The target is an enoyl-CoA hydratase from Actinomycetes, a type of enzyme known from fatty acid breakdown. The site of interest spans helices and loops and mixes hydrophobic side chains with polar ones.

Target sequence: MAAIRAFPRPVVGAVNGPAAGVGVSLALACDLTVATKSSYFLVALTKVGLMPDGGATALVAASIGRARAMKMALLAERLPAREALTAGLIADVYSDDEFASAVENLTRRLTNGPGDASRWTKDAVNDATLTELDNAFARERNGQLELLATPDFEEGVTAFRKKRPAAFRRT

The starting binder is a 116-residue nanobody: EVQLVESGGGLVQAGGSLGLSCSASGLTFIAFLMGWYRQAPGKQREFVARISIQGITAYADTVKGRFTISRDNAKNTVYLQMNSLKPEDTAVYYCSSLTDYIDLYWGQGTLVTVSS

The predicted pose of the binder on its target:
Amino acid sequence: MAAIRAFPRPVVGAVNGPAAGVGVSLALACDLTVATKSSYFLVALTKVGLMPDGGATALVAASIGRARAMKMALLAERLPAREALTAGLIADVYSDDEFASAVENLTRRLTNGPGDASRWTKDAVNDATLTELDNAFARERNGQLELLATPDFEEGVTAFRKKRPAAFRRT
Amino acid sequence: EVQLVESGGGLVQAGGSLGLSCSASGLTFIAFLMGWYRQAPGKQREFVARISIQGITAYADTVKGRFTISRDNAKNTVYLQMNSLKPEDTAVYYCSSLTDYIDLYWGQGTLVTVSS
């Protein structure tokens, strides 16, 4: 995550299928993220009593706002590529059979662009929008440490294995 | 097809040590969480240890301080170093893997027998 943000050139995120958990975090840490029409995004760890990881809480919220980020993270709902585009999670969507050529064309346009201007622009946009990313890494790590030790995680795994609803604790 | 293969089980005397390993094949990405469970004859499968992709560990109270879990993310392989073994540690040890897609996979198990 930090390496992508620090890289002195634009990084393209090319999503050609389901992206879940840290895969969402990696995709959204890229500077220009595009997807195939058949792709979707999923932050699903609450289904087993855990929380998002890899900076997803900050990256998703910075892209689509608090309300949609809460829905995605708390309810573990898939966000299809077209809805992700409309919500502002990603920059573009392409048909599955055109995707490879579209990504090559996009990459070529960035490679032919001005290097220093692109670096300064990337840094400025990130500084304006990702101020909470490092805090999110810390919050997610600390929360996950706690959650991995809970009975709710064991119940979540057990319920999933037995194909039944989880009976999570209220306390 | 995703497969988890345990190795390293066997017979050991009380107070001894044993190392288990488990490799996950058929996954196209690094597993979010890997871990170990065990099942003694006539008992329920119980949690032993787990480790996240980021290295966050958790242990059952009965093994804390004696067992150490580690992983090699590049190989999707998890290890369990078991020290100061007791007869109560006798069980079939199962490797588990949980993905960010909430796919849960289990190995076939490896028998660990601790003699008194």
């Amino acid at each position: 995550m930090a390496a992508i943000r620090a890289f002195p050139r634009p990084v393209v995120g090319a999503v050609n299928g389901p992206a879940a958990g840290v895969g969402v975090s990696l995709a959204l840490a890229c500077d220009l993220t595009v997807a195939t029409k058949s792709s979707y995004f999923l932050v699903a760890l609450t289904k087993v009593g855990l929380m998002p990881d890899g900076g997803a809480t900050a990256l998703v919220a910075a892209s689509i706002g608090r309300a949609r980020a809460m829905k995605m993270a708390l309810l573990a709902e898939r966000l299809p590529a077209r809805e992700a585009l409309t919500a502002g999670l990603i920059a573009d969507v392409y048909s599955d059979d055109e995707f490879a050529s579209a990504v090559e064309n996009l990459t070529r346009r960035l490679t032919n662009g001005p290097g220093d201007a692109s670096r300064w622009t990337k840094d400025a946009v990130n500084d304006a929008t990702l101020t909470e990313l490092d805090n999110a890494f810390a919050r997610e790590r600390n929360g996950q440490l706690e959650l991995l030790a809970t009975p709710d995680f064991e119940e979540g795994v057990t319920a999933f294995r037995k194909k039944r609803p989880a009976a999570f604790r209220r306390t | 097809e995703v497969q988890l293969v345990e190795s390293g089980g066997g017979l050991v005397q009380a107070g001894g040590s044993l190392g288990l390993s488990c490799s996950a094949s058929g996954l196209t990405f690094i597993a979010f969480l890997m871990g170990w469970y065990r099942q003694a004859p006539g008992k329920q499968r119980e949690f032993v240890a787990r480790i996240s992709i980021q290295g966050i560990t958790a242990y059952a109270d009965t093994v804390k301080g004696r067992f150490t879990i580690s992983r090699d993310n590049a190989k999707n392989t998890v290890y369990l170093q078991m020290n100061s073994l007791k007869p109560e540690d006798t069980a079939v040890y199962y490797c588990s893997s949980l993905t960010d897609y909430i796919d849960l996979y289990w190995g076939q198990g490896t028998l660990v027998t601790v003699s008194s």

Numbering runs sequentially along each chain, without an antibody scheme. Nothing here is measured in a lab: both the structures and the effects of mutations are computed. Each mutant is made from the best design so far, called the template, and compared with it.

The first mutant changes leucine 98 to proline in CDR3. The starting binder cannot be placed reliably on the target, so its residues have no known contacts. With this mutation, the interface is predicted to become weaker, and no contacts explain why.

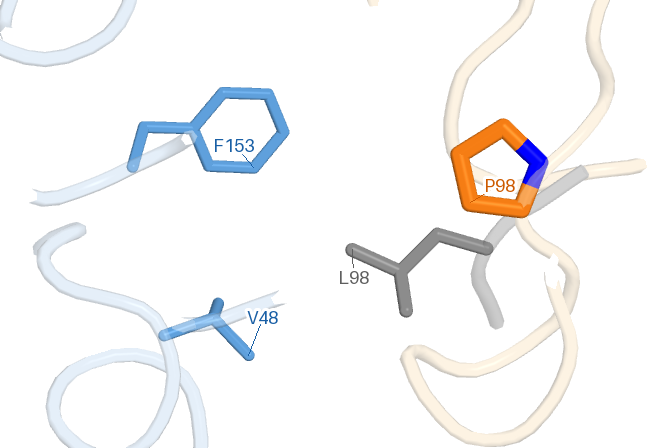
Leucine 98 to proline, with the old side chain gray, the new one orange, and target Val48 and Phe153 blue. The close-ups each come from a single predicted structure, whose polar contacts are dashed; only those that persist from model to model count as bonds in the text.

Next comes arginine 50 to aspartate, reversing a charge in CDR2. The predicted hold on the target is looser, again without a trustworthy structure to interpret.

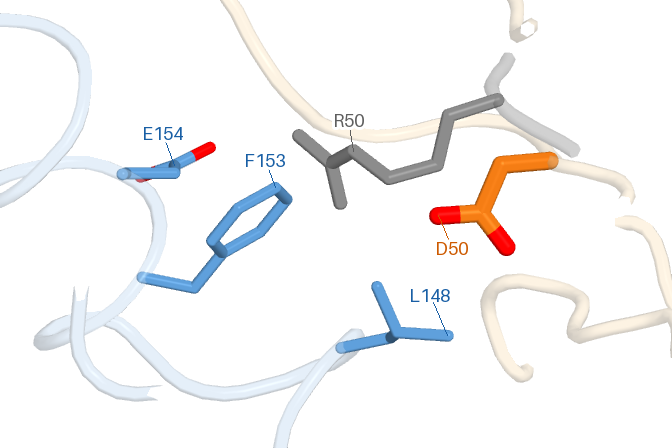
Arginine 50 to aspartate, with target Leu148, Phe153 and Glu154.

Isoleucine 102 to arginine puts a positive charge into CDR3. This mutant is modelled as a poorer binder, and its placement stays uncertain.

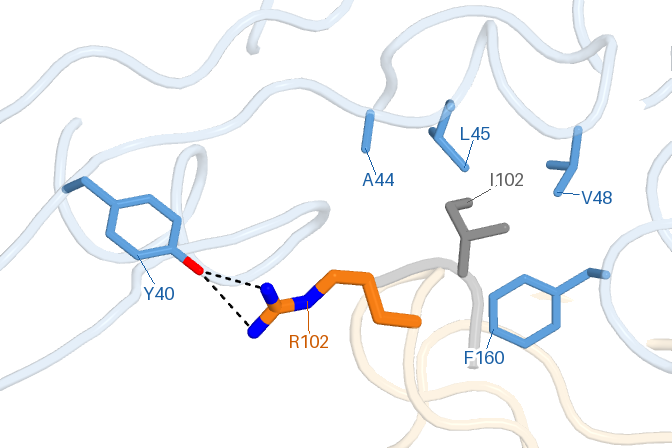
Isoleucine 102 to arginine, with target Ala44, Leu45, Val48 and Phe160.

Applied together, leucine 33 to valine in CDR1, aspartate 103 to proline and leucine 104 to alanine in CDR3 are predicted to disfavor binding. None can be singled out.

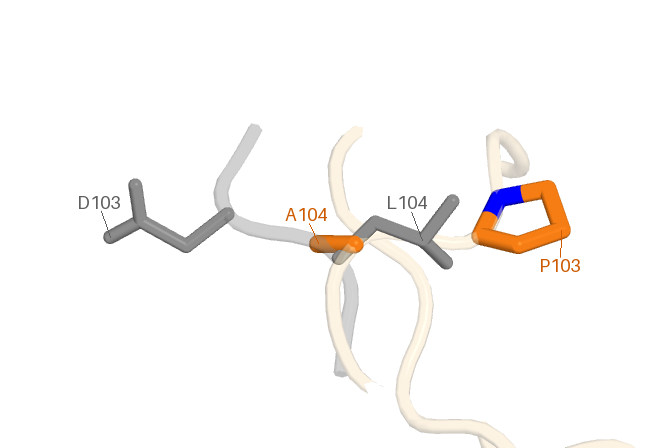
Leucine 104 to alanine and aspartate 103 to proline, with the old binder overlaid on the new pose.

Another mutant combines arginine 50 to proline, glutamine 54 to lysine, isoleucine 102 to glutamine and leucine 104 to threonine. The result is a looser predicted binder with no dependable contacts, so the starting design remains the template.

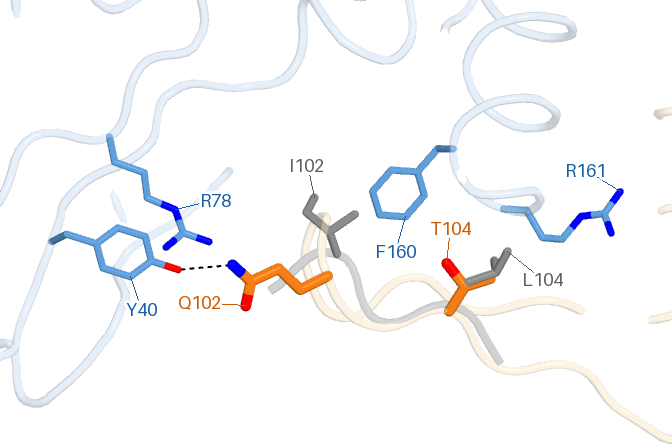
Isoleucine 102 to glutamine and leucine 104 to threonine, with the old binder overlaid on the new pose beside target Tyr40, Arg78, Phe160 and Arg161.

Phenylalanine 32 to tyrosine adds one hydroxyl to CDR1. The predicted interface becomes far stronger, and this mutant is the new template. The binder now has a defined pose, in which its Tyr32 rests against target Val22, Leu45 and Asp53 and hydrogen-bonds to Asp53 and Gln144. Phenylalanine offers the same ring but cannot make those bonds, so the hydroxyl probably anchors the loop.

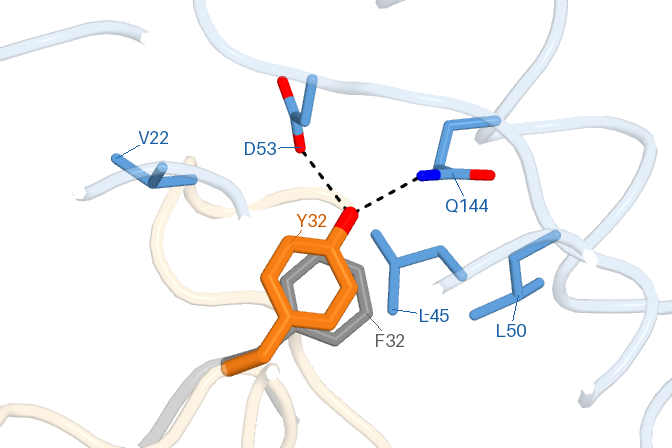
Phenylalanine 32 to tyrosine, with target Val22, Leu45, Asp53 and Gln144.

The next changes are leucine 33 to valine, isoleucine 56 to tryptophan and aspartate 100 to tryptophan. In the template, Leu33 touches target Leu148 and Phe153, Ile56 lies along the target helix from Arg141 to Leu148, and Asp100 hydrogen-bonds to the backbone of target Val22. The predicted hold is far looser, and the template stays. The pose becomes uncertain, perhaps because the bulky tryptophans crowd the interface or the backbone bond is lost.

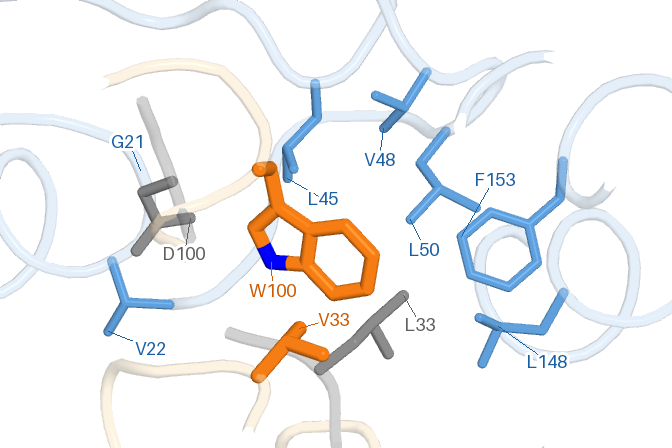
Aspartate 100 to tryptophan and leucine 33 to valine, with target Gly21, Val22, Leu148 and Phe153.

Serine 52 to threonine, isoleucine 56 to leucine and isoleucine 102 to valine arrive together. The binder's Ser52 grazes target Asp53, its Ile56 lines the helix, and its Ile102 meets target Ala44, Leu45, Val48 and Phe160. This mutant is modelled as an improved binder and becomes the template. Its Thr52 reaches target Leu148, Leu56 stays on the helix, and Val102 touches target Ala44, Lys47 and Val48. Binder Gln54 also gains a hydrogen bond to target Asp53. Subtle reshaping may improve the fit, even though binder Arg45 now approaches the like-charged target Arg161.

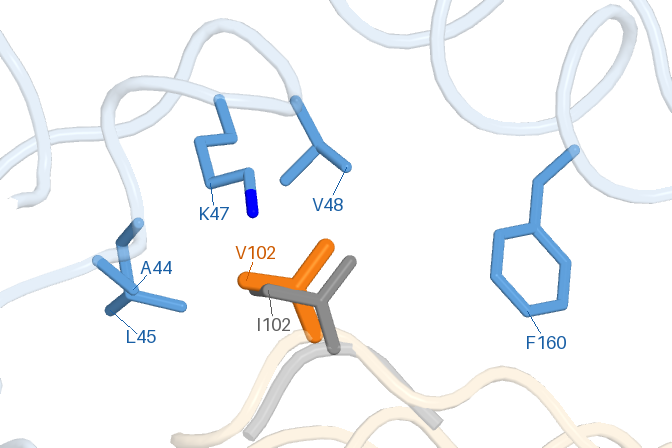
Isoleucine 102 to valine, with target Ala44, Lys47, Val48 and Phe160.

Now consider tyrosine 32 to phenylalanine, leucine 33 to serine, arginine 50 to leucine and tyrosine 101 to methionine. Binder Tyr32 and Leu33 sit as before, Arg50 forms a salt bridge with target Glu154, and Tyr101 hydrogen-bonds to the backbone of target Pro18. Applied to the template, this set is predicted to strongly disfavor binding and is dropped. No reliable pose remains. Removing the hydroxyl at position 32 is a likely cause, though the other mutations may contribute.

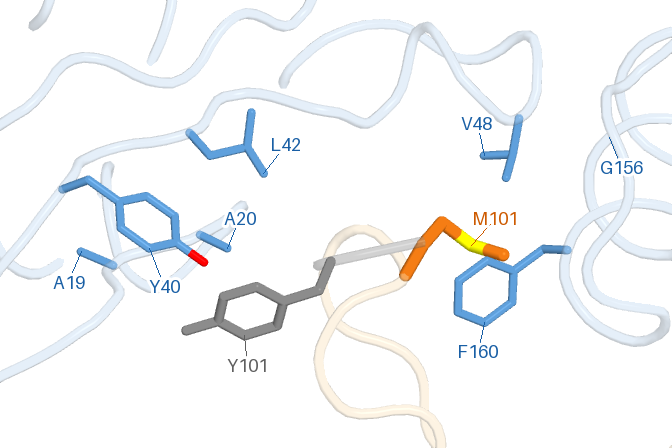
Tyrosine 101 to methionine, with target Ala20, Tyr40 and Leu42.

Glutamine 54 to leucine replaces the CDR2 side chain that hydrogen-bonds to target Asp53. The resulting binder is predicted to be about as tight as the template, which is kept. Its Leu54 still touches Asp53, while its Ile53 gains target Val22 and its Val102 gains target Phe160. The lost bond seems either minor or offset by this packing.

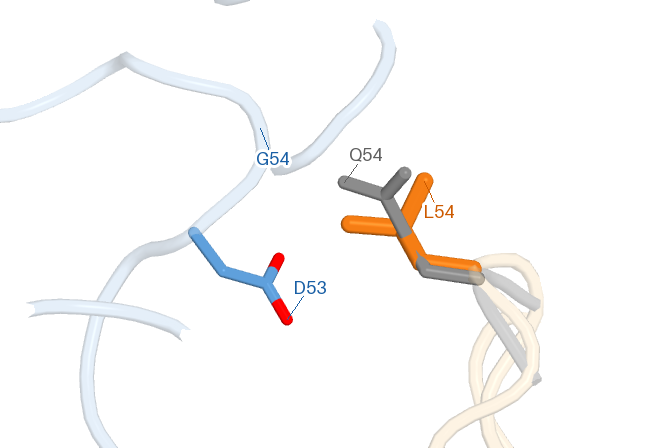
Glutamine 54 to leucine, with target Asp53 and Gly54.

Tyrosine 32 to histidine, leucine 56 to histidine and tyrosine 101 to tryptophan alter residues touching target Asp53, Leu145 and Pro18, respectively. The predicted interface becomes far weaker, so the template stands. Binder His32 keeps the bond to target Asp53 but loses Gln144 and Val22, and binder His56 also loses Gln144. Binder Trp101 hydrogen-bonds to target Tyr40 instead of Pro18. Histidine may be too short to bridge both partners of Tyr32, although this mutant does not isolate that effect.

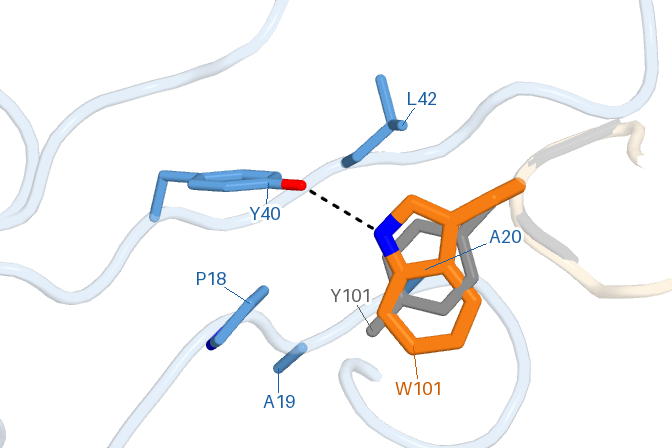
Tyrosine 101 to tryptophan, with target Pro18, Ala20, Tyr40 and Leu42.

Leucine 98 to tryptophan enlarges a CDR3 residue that leans on target Phe153. The computed hold is far looser, and the mutation is discarded. The binder no longer docks convincingly, suggesting there is too little room for the large ring.

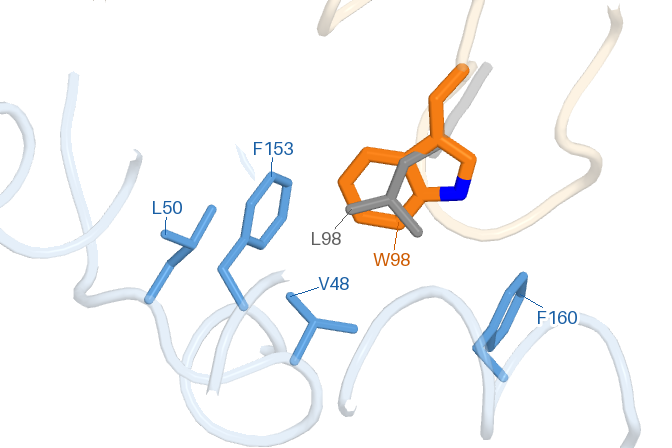
Leucine 98 to tryptophan, with target Val48, Leu50, Phe153 and Phe160.

The next mutant carries arginine 50 to isoleucine, glutamine 54 to leucine, tyrosine 101 to alanine and valine 102 to proline. The first three old residues make polar contacts with target Glu154, Asp53 and Pro18, respectively, and the valine touches target Ala44, Lys47 and Val48. It behaves as an improved binder in the prediction and becomes the template.

Those polar contacts are gone. Binder Ile50 touches target Phe153, Ala101 makes only glancing contact, and Pro102 fits against target Lys47, Val48 and Phe160. In CDR1, Phe29 now reaches target Pro18 and Ala20, and Ile30 reaches target Val22. Trimming Tyr101 may let CDR1 settle onto the surface it covered, and proline may stiffen CDR3, but the credit belongs to the set.

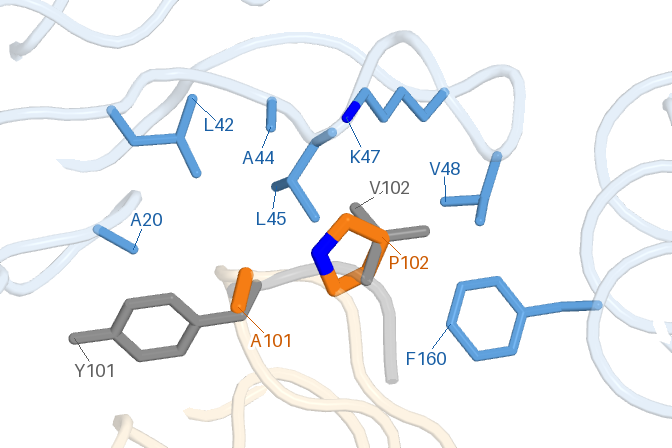
Valine 102 to proline and tyrosine 101 to alanine, with target Ala20, Lys47, Val48 and Phe160.

Phenylalanine 29 to valine, tyrosine 32 to leucine, isoleucine 50 to valine and proline 102 to asparagine change residues resting on target Pro18, Asp53, Phe153 and Val48, respectively. Together they are predicted to disfavor binding sharply and are not kept. On the binder, Val29 has no lasting contact, Leu32 makes no hydrogen bonds, Asn102 only brushes the target, and Asp100 loses its bond to the target backbone. Val50 still touches target Phe153. Several of these losses probably add up.

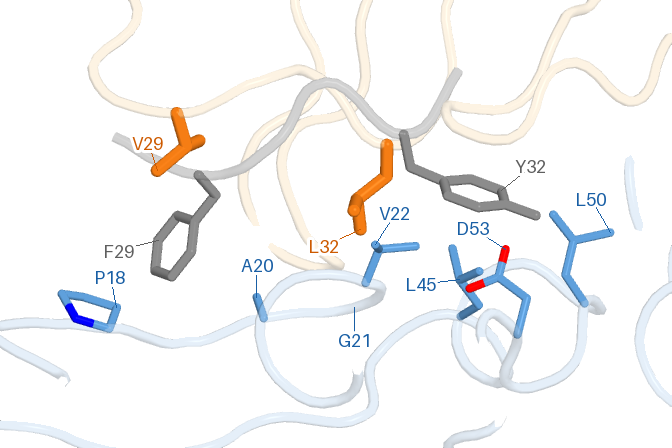
Tyrosine 32 to leucine and phenylalanine 29 to valine, with target Pro18, Ala20, Leu45 and Asp53.

Tyrosine 32 to proline, isoleucine 50 to valine, leucine 54 to aspartate and aspartate 100 to glutamate are evaluated next. The old residues contact target Val22, Asp53 and Phe153, among others. The result is a far looser predicted binder, and the template is unchanged. Without a credible pose the cause is unclear, but losing the tyrosine and placing a negative charge near target Asp53 are both plausible costs.

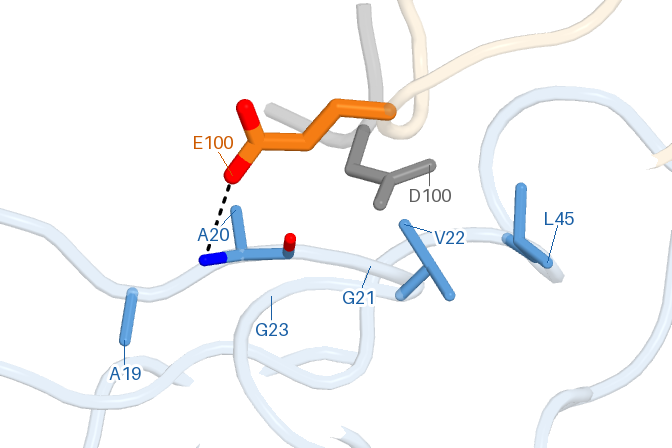
Aspartate 100 to glutamate, with target Ala20, Gly21 and Val22.

Aspartate 100 to leucine replaces a carboxylate that sits against target Ala20 and Gly21 and hydrogen-bonds to the Val22 backbone. The interface is predicted to become far weaker, so the aspartate stays. Binder Leu100 touches all three residues but cannot make the bond, and binder Ile30 loses target Val22. Since the two side chains are similar in size, this spot likely needs a hydrogen-bond acceptor.

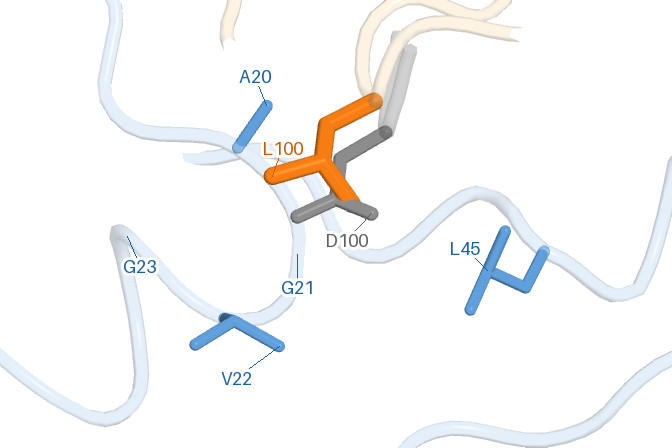
Aspartate 100 to leucine, with target Ala20, Gly21, Val22 and Gly23.

The best design overall carries Tyr32, Ile50, Thr52, Leu54, Leu56, Ala101 and Pro102. It has a confidently modelled interface and is predicted to bind far better than the start.

Final sequence: EVQLVESGGGLVQAGGSLGLSCSASGLTFIAYLMGWYRQAPGKQREFVAIITILGLTAYADTVKGRFTISRDNAKNTVYLQMNSLKPEDTAVYYCSSLTDAPDLYWGQGTLVTVSS

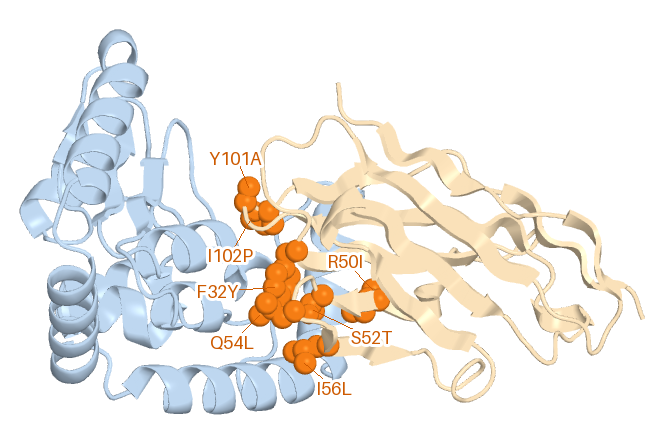
The final complex, with the target pale blue, the binder pale orange, and side chains that differ from the start as orange spheres.

For this target, the predictions favor two polar anchors surrounded by hydrophobic packing. Binder position 32 wants tyrosine, whose hydroxyl can bridge target Asp53 and Gln144, and position 100 wants aspartate facing the backbone of target Val22. Single mutations support both.

Around them, the favored binder sets Phe29 and Ile30 against the target stretch from Pro18 to Val22, Leu33 and Ile50 against target Phe153, and Leu56 along the target's Arg141 helix. Its Leu98, Pro102 and Leu104 together cover target Val48, Phe160 and Arg161. The evidence for most of these is less direct, coming from contacts and combined mutations. Binder position 54 accepts glutamine or leucine, and position 101 can be small, at least with its accompanying changes. The predictions argue against replacing either anchor with a purely hydrophobic side chain, and against proline or tryptophan at position 98.